# Reading a nanobody interface with CyaY, swap by swap

Our target is the iron-sulfur cluster assembly protein CyaY from Polyangiaceae.

Target sequence: MTISESEFERVADKELTRLRQALDDSSIEAEVELEMGILSIEFPDGAKYIVNSHRAAKQIWMAADRSAWHFDPDLSTGKWTATKSGDELWSALEGTISKKAGKPFKLAR

Starting nanobody, numbered sequentially along the chain: QLQLVESGGGLVQAGGSMRLSCAASRNVIFYIMGWHRQAPGKQRELVASIFGEFTEYADSVKGRFTISRDNTKNTVYLQMNSLKVEDTAVYYCAAEGGSGSGPYWGQGTQVTVSS

Co-folded model of the target and the binder:
């Protein structure tokens, strides 16, 4: 089922806001900002992870640890799944942060 | 607001090379940056994109075009090699990021490939 651009923007904004709140509630040692619909995470060593929406593609895109994911929304489940790997957005972000921190990291859902 | 200015276009012979530049009015490291083109009578199409260190290319230009950027100059480049007549188009730089604030487009630069 194809969603409209306005519907995509609504669900993507909601998801980025949820991620921001979960990061704020977490123990992450990084500066977290959600500005102009772009979620950024800046670590003390200067590394930056980015979660952004791509309106034309109707996807959420994430760049982290020299990797990138393109996530499609599943409106029936509310999950966002990477087109190539099948990784789920929250799990992929947890995994990259865990690798960066060298210890387990979880986000409250 | 973010402003984008393309330069580097012009006339070039088939088989030749050309480098386009897109100067941004501020840091664009967090944006999805792209080059698009529009040939006469056709729809605008994505040619190349860069997000973080990740790049993507349209099949028609893969192996011939390279997108890159210099964050110290807030500039994105498109290196075009082995140019073909069908590459003739107006090339636009675009920045996409966040809901409601974009996409931002430059005014375009003409590339004409003569046989």
């Amino acid at each position: 089922m194809t969603i409209s651009e306005s519907e995509f923007e609504r669900v993507a904004d909601k998801e980025l806001t949820r991620l921001r709140q979960a990061l704020d509630d977490s123990s992450i040692e990084a500066e977290v900002e959600l500005e102009m619909g772009i979620l950024s995470i800046e670590f003390p060593d200067g590394a930056k992870y980015i979660v952004n929406s791509h309106r034309a593609a109707k996807q959420i895109w994430m760049a982290a640890d020299r990797s990138a994911w393109h996530f499609d929304p599943d409106l029936s489940t509310g999950k966002w799944t990477a087109t190539k790997s099948g990784d789920e957005l929250w799990s992929a972000l947890e995994g990259t942060i865990s690798k960066k921190a060298g210890k387990p990291f979880k986000l409250a859902r | 607001q973010l402003q984008l200015v393309e330069s580097g276009g012009g006339l070039v012979q088939a088989g030749g090379s050309m480098r386009l530049s897109c100067a941004a009015s501020r840091n664009v490291i967090f944006y999805i940056m792209g080059w698009h083109r529009q040939a006469p009578g056709k729809q605008r199409e994505l040619v190349a994109s860069i997000f973080g260190e990740f790049t993507e290319y349209a099949d028609s230009v893969k192996g011939r075009f390279t997108i890159s950027r210099d964050n110290t100059k807030n500039t994105v480049y498109l290196q075009m090699n082995s140019l073909k007549v069908e590459d003739t188009a107006v090339y636009y730089c675009a920045a996409e990021g966040g809901s409601g604030s974009g996409p931002y487009w430059g005014q375009g630069t003409q590339v004409t490939v003569s046989s």

Every structure and binding effect you will meet here is a computed prediction, with no laboratory measurement behind it.

## 1. G98T/S101D

We begin with two swaps in the binder's CDR3 loop. Binding-wise, the G98T/S101D variant is predicted to be impaired. It adds a branched side chain and a negative charge, but neither design can be placed reliably on the target, so contacts cannot tell us why. The starting sequence remains the incumbent, the best design so far, on which each step builds.

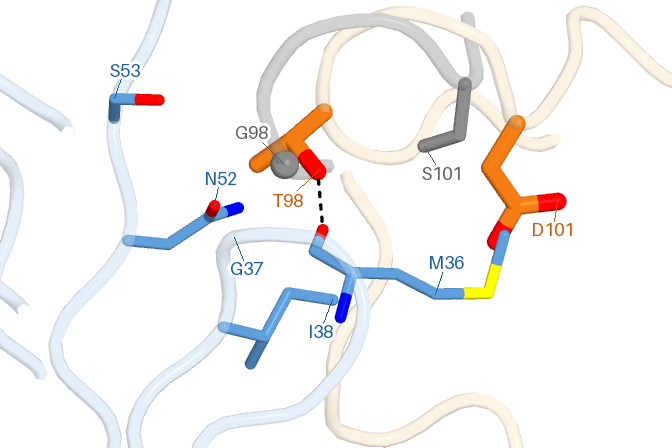
G98T/S101D near target Met36, Gly37, Ile38, Asn52 and Ser53, with old side chains in gray, new ones in orange and target residues in blue. These views use one predicted model apiece and draw its polar contacts as dashes; the description keeps to bonds found in a majority of the models.

## 2. F51K/G98T

Now we pair a CDR2 swap with the same threonine. The F51K/G98T mutation compromises predicted affinity for the target. Again we have no trustworthy pose. It is tempting to blame G98T, but we have not seen it alone. We keep neither swap.

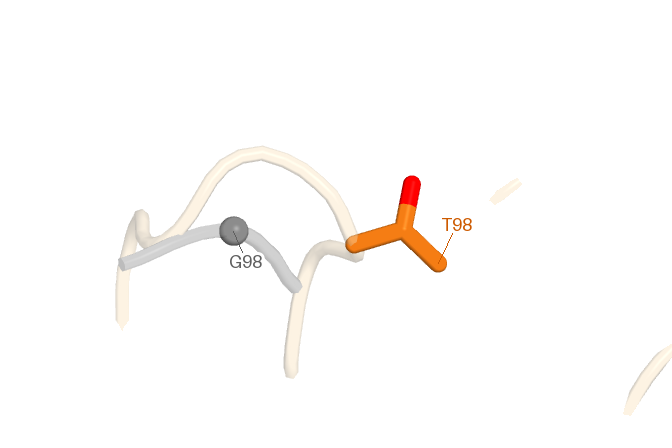
G98T, with the old binder laid onto the new pose and no target residue near enough to draw.

## 3. I29E/S99Y

This step changes CDR1 and CDR3 together. The predicted effect of I29E/S99Y on affinity is strongly beneficial, and we now have a well-defined complex to examine.

The binder's Glu29 lies against target Lys48 and forms a salt bridge with it. Its Tyr99 rests against target Glu9, Asp13, Met36, Gly37 and Ser53, hydrogen-bonds to Asp13, and pairs its backbone with that of Met36. A matched charge and a broad aromatic ring are both plausible anchors, though this step cannot divide the credit. Both swaps enter the new incumbent.

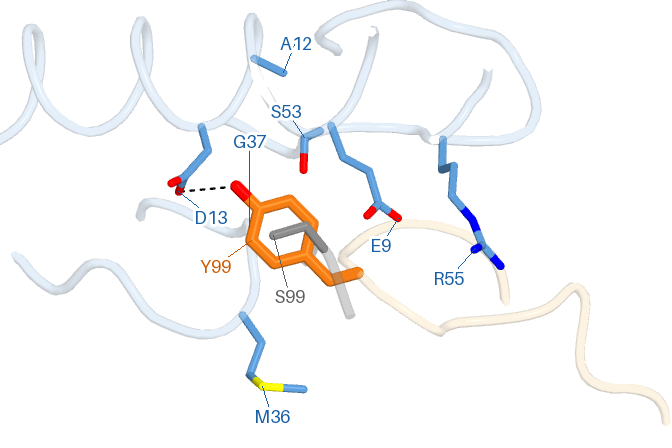
S99Y among target Glu9, Asp13, Met36, Gly37, Ser53 and Arg55.

## 4. G100K

We move one place along CDR3. The likely effect of G100K is that modelled binding gets much weaker. The binder's Gly100 only grazes target Arg55, and the lysine finds no lasting partner.

Binder Glu96 gains hydrogen bonds to target Asn52 and Arg55, but two backbone pairings disappear: binder Gly98 with target Ser53, and binder Tyr99 with target Met36. Perhaps a positive charge near Arg55 pushes the loop out of register. Glycine stays.

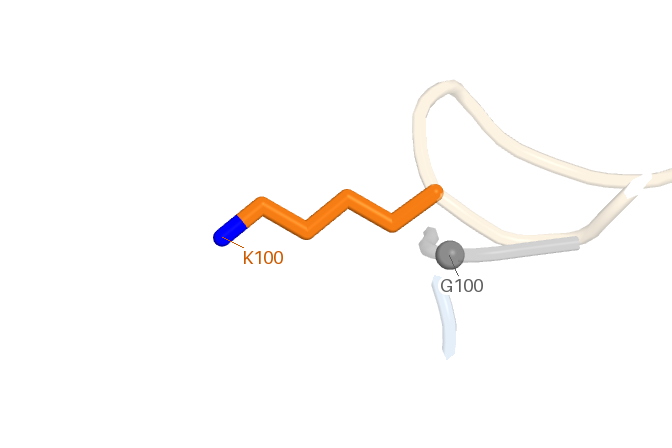
G100K, with the old binder superposed on the new pose and no target residue within drawing range.

## 5. I32P

We set the CDR1 variant I32P against the incumbent, and its computed binding is far inferior. The binder's Ile32 nestles against target Asn52, His54 and Trp61. Proline merely brushes the first two, and binder Gly98 loses its backbone hydrogen bond to Asn52. Proline's ring folds back onto its own backbone, so it probably lacks the reach and may also distort the loop.

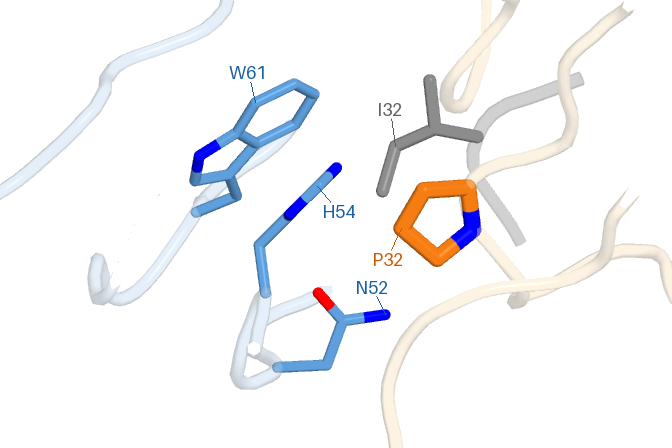
I32P beside target Asn52, His54 and Trp61.

## 6. E29A

What if we trim the CDR1 glutamate to a methyl group? Binding-wise, the E29A variant is predicted to be severely impaired. The salt bridge and packing with target Lys48 vanish, leaving alanine in faint contact with target Ile50. Because this swap comes alone, it shows that Glu29 matters in its own right, most likely through that charge pair.

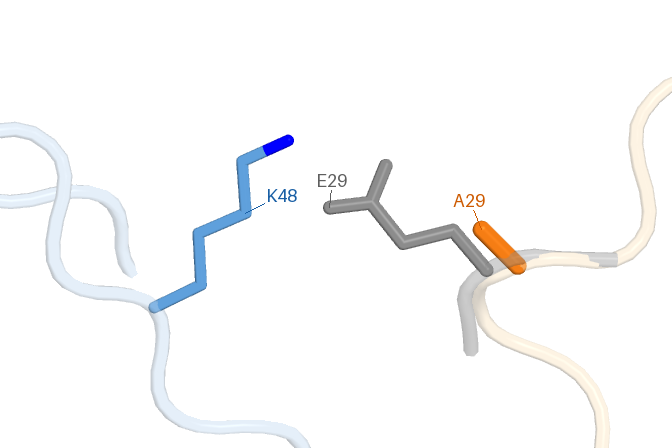
E29A next to target Lys48.

## 7. I32Q/F54Q

Here two hydrophobic binder residues become glutamine. The I32Q/F54Q mutation badly compromises expected affinity. In the incumbent, Ile32 meets target Asn52, His54 and Trp61, while Phe54 in CDR2 covers target Ser67 and Ala68. The variant has no dependable placement. Flexible polar side chains may be poor substitutes for that packing, but we cannot say which swap costs more.

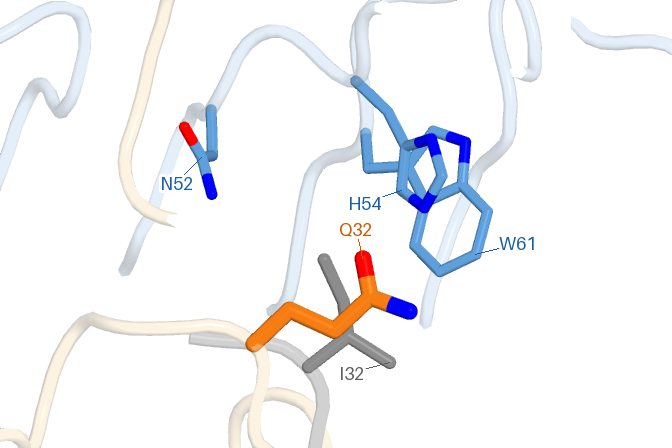
I32Q with target Asn52, His54 and Trp61.

## 8. I32L

Next, isoleucine gives way to its isomer. The predicted effect of I32L on affinity is strongly detrimental. Leucine keeps target Trp61 but lets go of Asn52 and His54, and the binder's Glu53 loses its salt bridge to target Arg66.

Notice that size and hydrophobicity have hardly changed. Taken with the proline result, this suggests that the site rewards the particular shape of isoleucine, which branches right beside the backbone.

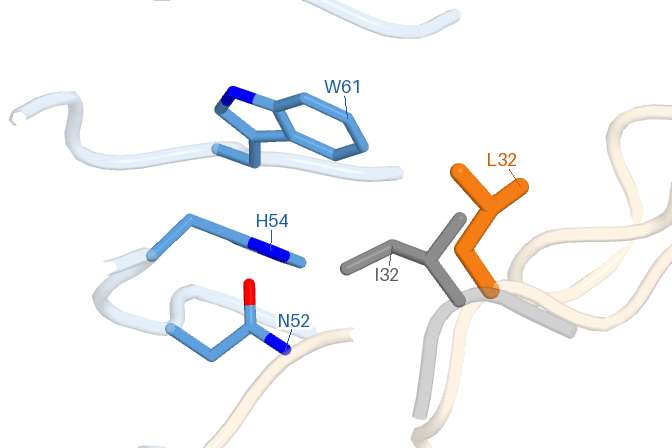
I32L alongside target Asn52, His54 and Trp61.

## 9. E53R

Let's reverse a charge in CDR2. With E53R, binding is expected to get much weaker. The binder's Glu53 leans on target Arg66 and makes a salt bridge with it, whereas Arg53 brings a second positive charge close to that arginine. The simplest reading is that attraction has become repulsion, and the incumbent stands.

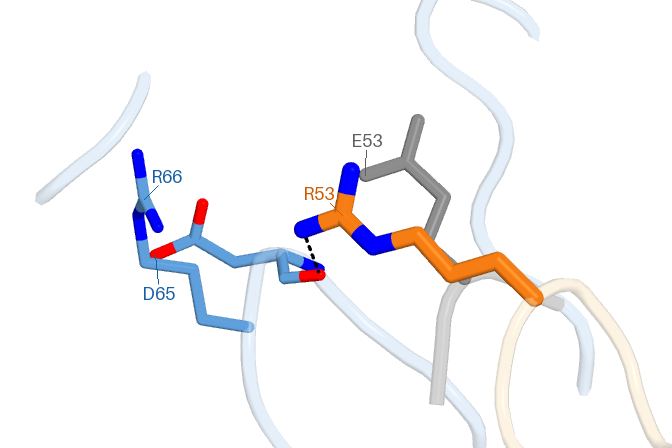
E53R near target Asp65 and Arg66.

## 10. G98Q

Back in CDR3, we compare G98Q with the incumbent and find its predicted binding far inferior. The binder's Gly98 works through its backbone, which hydrogen-bonds to target Asn52 and to the backbone of target Ser53. With glutamine, no reliable complex emerges. Such a close approach may leave no room for a side chain, or may need backbone angles that only glycine adopts easily.

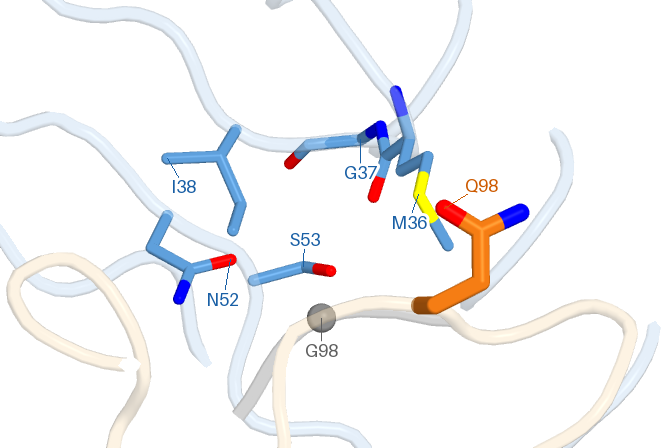
G98Q among target Met36, Gly37, Ile38, Asn52 and Ser53.

## 11. Y99D

Next door, we trade a large aromatic residue for a small acid. Binding-wise, the Y99D variant is modelled as greatly impaired. The binder's Tyr99 spans the target from Glu9 and Asp13 to the loop at Met36 and Gly37, while the aspartate variant has no settled pose. Aspartate cannot cover that surface, and the two target acids may well repel it.

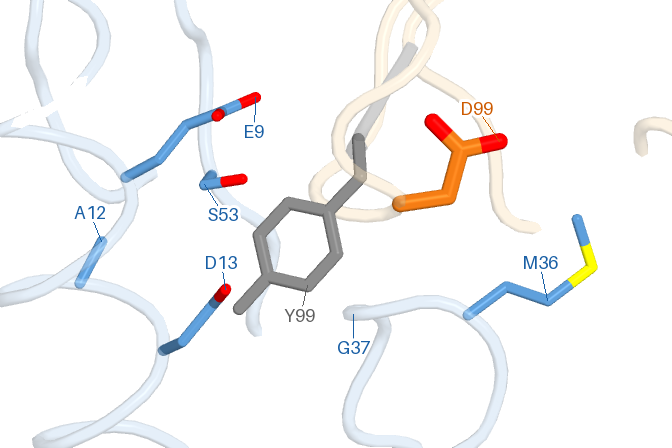
Y99D with target Glu9, Ala12, Asp13, Met36, Gly37 and Ser53.

## 12. E53L

We return to binder position 53 with a neutral side chain. The E53L mutation boosts predicted affinity for the target. The salt bridge to target Arg66 is gone, but leucine lies against both Arg66 and its neighbour Asp65.

Why might that pay? This target loop carries both charges, so either glutamate or arginine would have a like charge nearby. Leucine may avoid that conflict while covering the nonpolar parts of both residues. Leu53 joins the incumbent.

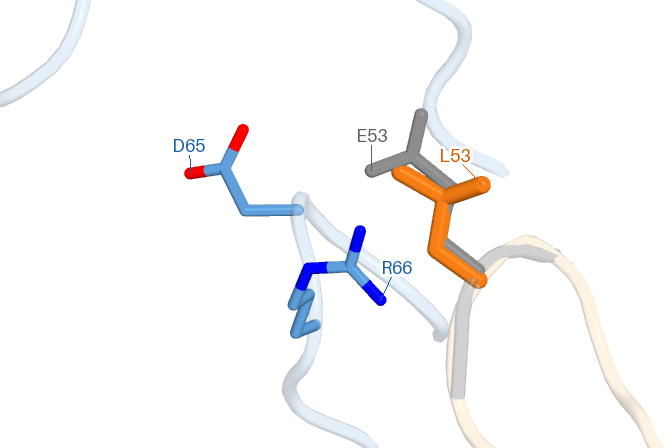
E53L beside target Asp65 and Arg66.

## 13. F51L

Staying in CDR2, we replace a ring with a smaller aliphatic group. The computed effect of F51L on affinity is heavily detrimental. The binder's Phe51 sits across target strand residues Ile50, Asn52, Trp61, Met62 and Ala63, and leucine misses Asn52 and Met62.

The losses spread: binder Glu29 stops packing against target Lys48, and binder Leu53 and Phe54 come away from target Arg66. The flat ring seems to help seat the wider interface, so we keep it.

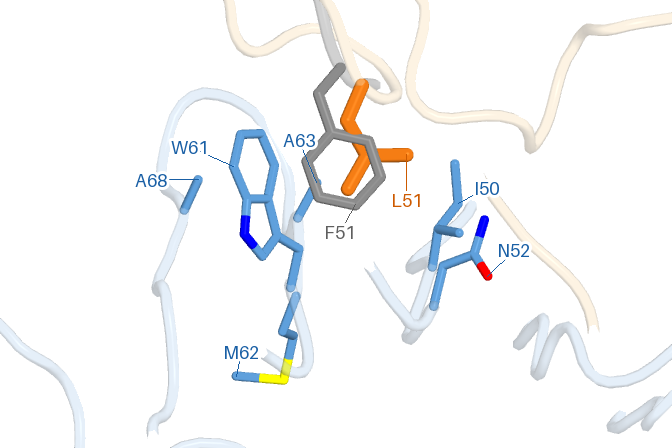
F51L over target Ile50, Asn52, Trp61, Met62 and Ala63.

## 14. G98I

Now binder position 98 receives a hydrophobic side chain. The likely effect of G98I is that computed binding gets far weaker. Where glycine hydrogen-bonds to target Asn52 and Ser53, the variant cannot be positioned with any certainty. Polar glutamine and nonpolar isoleucine fare alike, which points toward a limit on space or backbone geometry.

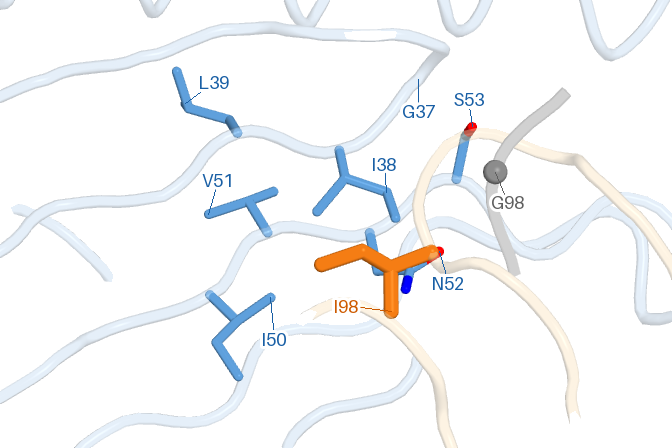
The G98I variant laid onto the earlier design's pose, near target Gly37, Ile38, Ile50, Asn52 and Ser53.

## 15. G100L

We set G100L, another CDR3 swap, against the incumbent, and its modelled binding is superior. In this incumbent, the backbone of Gly100 hydrogen-bonds to target Arg55, which leucine only skims. Binder Ile32 also loses its packing against target Asn52, and binder Tyr99 gives up target Glu9 and a hydrogen bond to the Asp13 backbone.

These contacts do not explain the gain. Conceivably leucine restrains a floppy loop without the charge that lysine brings. We carry Leu100 forward.

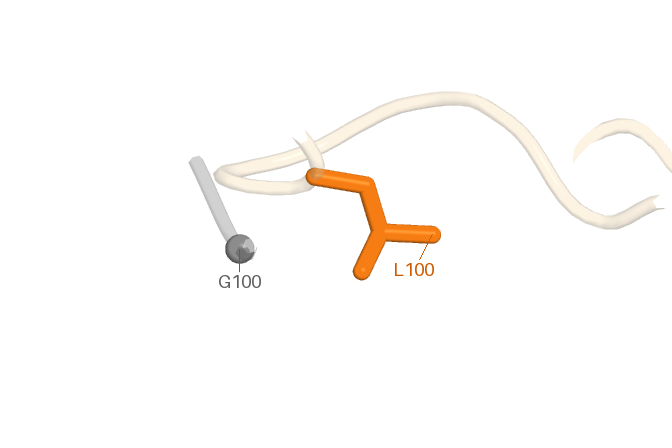
G100L, with no target residue close enough to be shown.

## 16. G97Q/L100Y

Two CDR3 residues grow at once here. Binding-wise, the G97Q/L100Y variant is expected to be severely impaired. Beforehand, binder Gly97 lightly touches target Asn52, Ser53 and His54, and Leu100 just reaches target Arg55. Afterwards, the pose is uncertain. Crowding is plausible, but either swap could be responsible, and both are dropped.

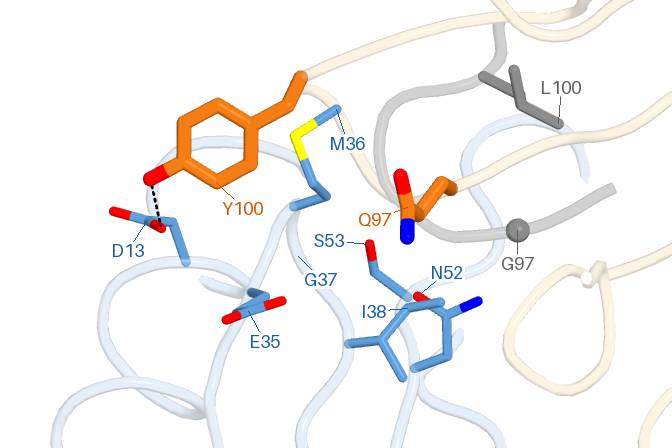
G97Q/L100Y near target Asp13, Met36, Gly37, Ile38, Asn52 and Ser53.

## 17. G52R

CDR2 has a glycine too. The G52R mutation sharply compromises predicted affinity. The binder's Gly52 hardly meets target Ile50 and Ala63, while arginine packs against both, and binder Gly102 gains a backbone hydrogen bond to target Arg55.

However, binder Glu29 loses its packing with target Lys48, and binder Leu53 leaves target Asp65 and Arg66. The bulky newcomer may wedge more valuable contacts apart.

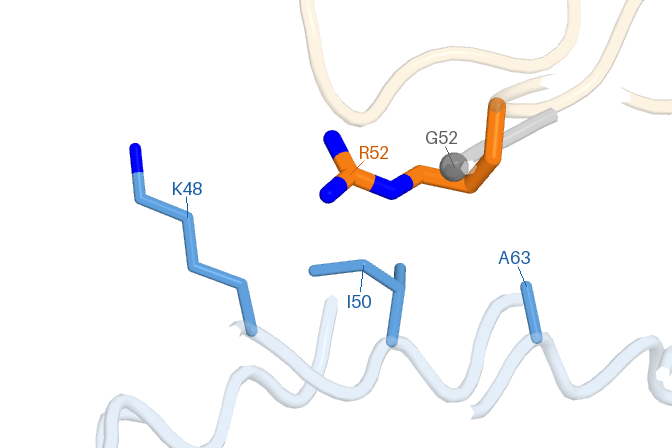
G52R with target Lys48, Ile50 and Ala63.

## 18. G97S

This step gives binder position 97 a small polar side chain. The expected effect of G97S on affinity is strongly detrimental. Glycine's contacts with target Asn52, Ser53 and His54 are slight, yet with serine we lose any convincing pose. Gly97 probably matters for the shape it allows CDR3 to take, so a residue with little contact is not necessarily free to change.

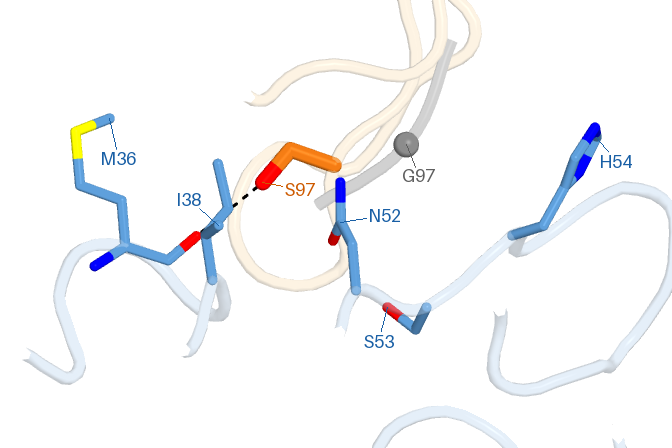
G97S among target Met36, Ile38, Asn52, Ser53 and His54.

## 19. F51W

We enlarge the ring at binder position 51. Set against the incumbent, F51W has far inferior predicted binding. Tryptophan retains target Trp61, Met62 and Ala63 but loses Ile50 and Asn52. Since both smaller leucine and larger tryptophan shed contacts, phenylalanine appears to match this surface in size and shape.

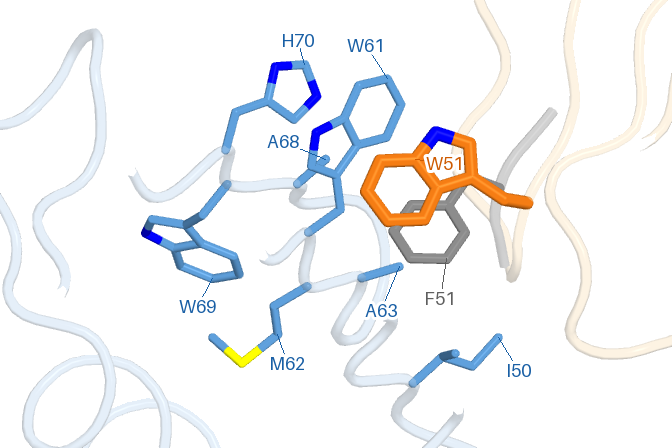
F51W near target Ile50, Trp61, Met62, Ala63 and Trp69.

## What this target wants from a binder

The best design overall is the incumbent from step 15, carrying I29E/E53L/S99Y/G100L. It is predicted to bind far better than the start, through a confidently modelled interface.

Final sequence: QLQLVESGGGLVQAGGSMRLSCAASRNVEFYIMGWHRQAPGKQRELVASIFGLFTEYADSVKGRFTISRDNTKNTVYLQMNSLKVEDTAVYYCAAEGGYLSGPYWGQGTQVTVSS

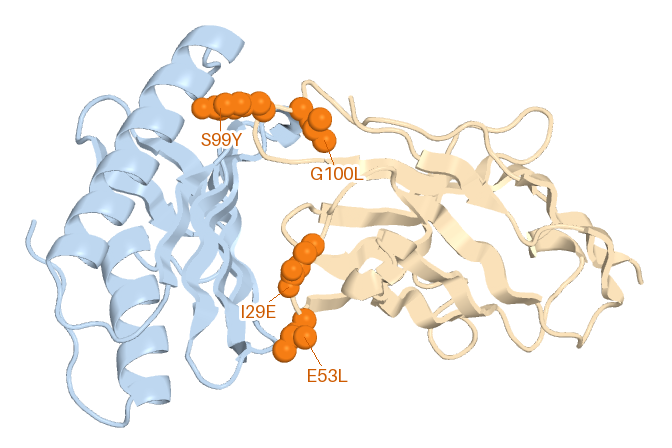
The whole final complex, with the target in pale blue, the binder in pale orange and the side chains that differ from the start as orange spheres.

So what should you take away? Against the target's strands, the predictions favor closely fitted hydrophobic side chains: binder Phe51 across the patch from Ile50 to Ala63, and binder Ile32 against His54 and Trp61. They also favor an acid at binder position 29, facing target Lys48. The binder's Phe30 and Tyr31 cover target Ile38, its Phe54 lies along target Arg66 to Ala68, and its Glu96 hydrogen-bonds to target His54, though none of these is tested alone.

In CDR3, the predictions favor glycines at 97 and 98, apparently letting the backbone approach target Asn52 and Ser53, followed by tyrosine at 99 against target Met36 and Gly37. At binder positions 53 and 100, uncharged leucine does best among the residues tried.

They argue against positive charges at binder positions 53 and 100, a bulky arginine at 52, a small acid at 99, and side chains at 97 or 98. At 32 and 51, they favor keeping the exact shape, since even conservative swaps there cost a great deal of predicted affinity.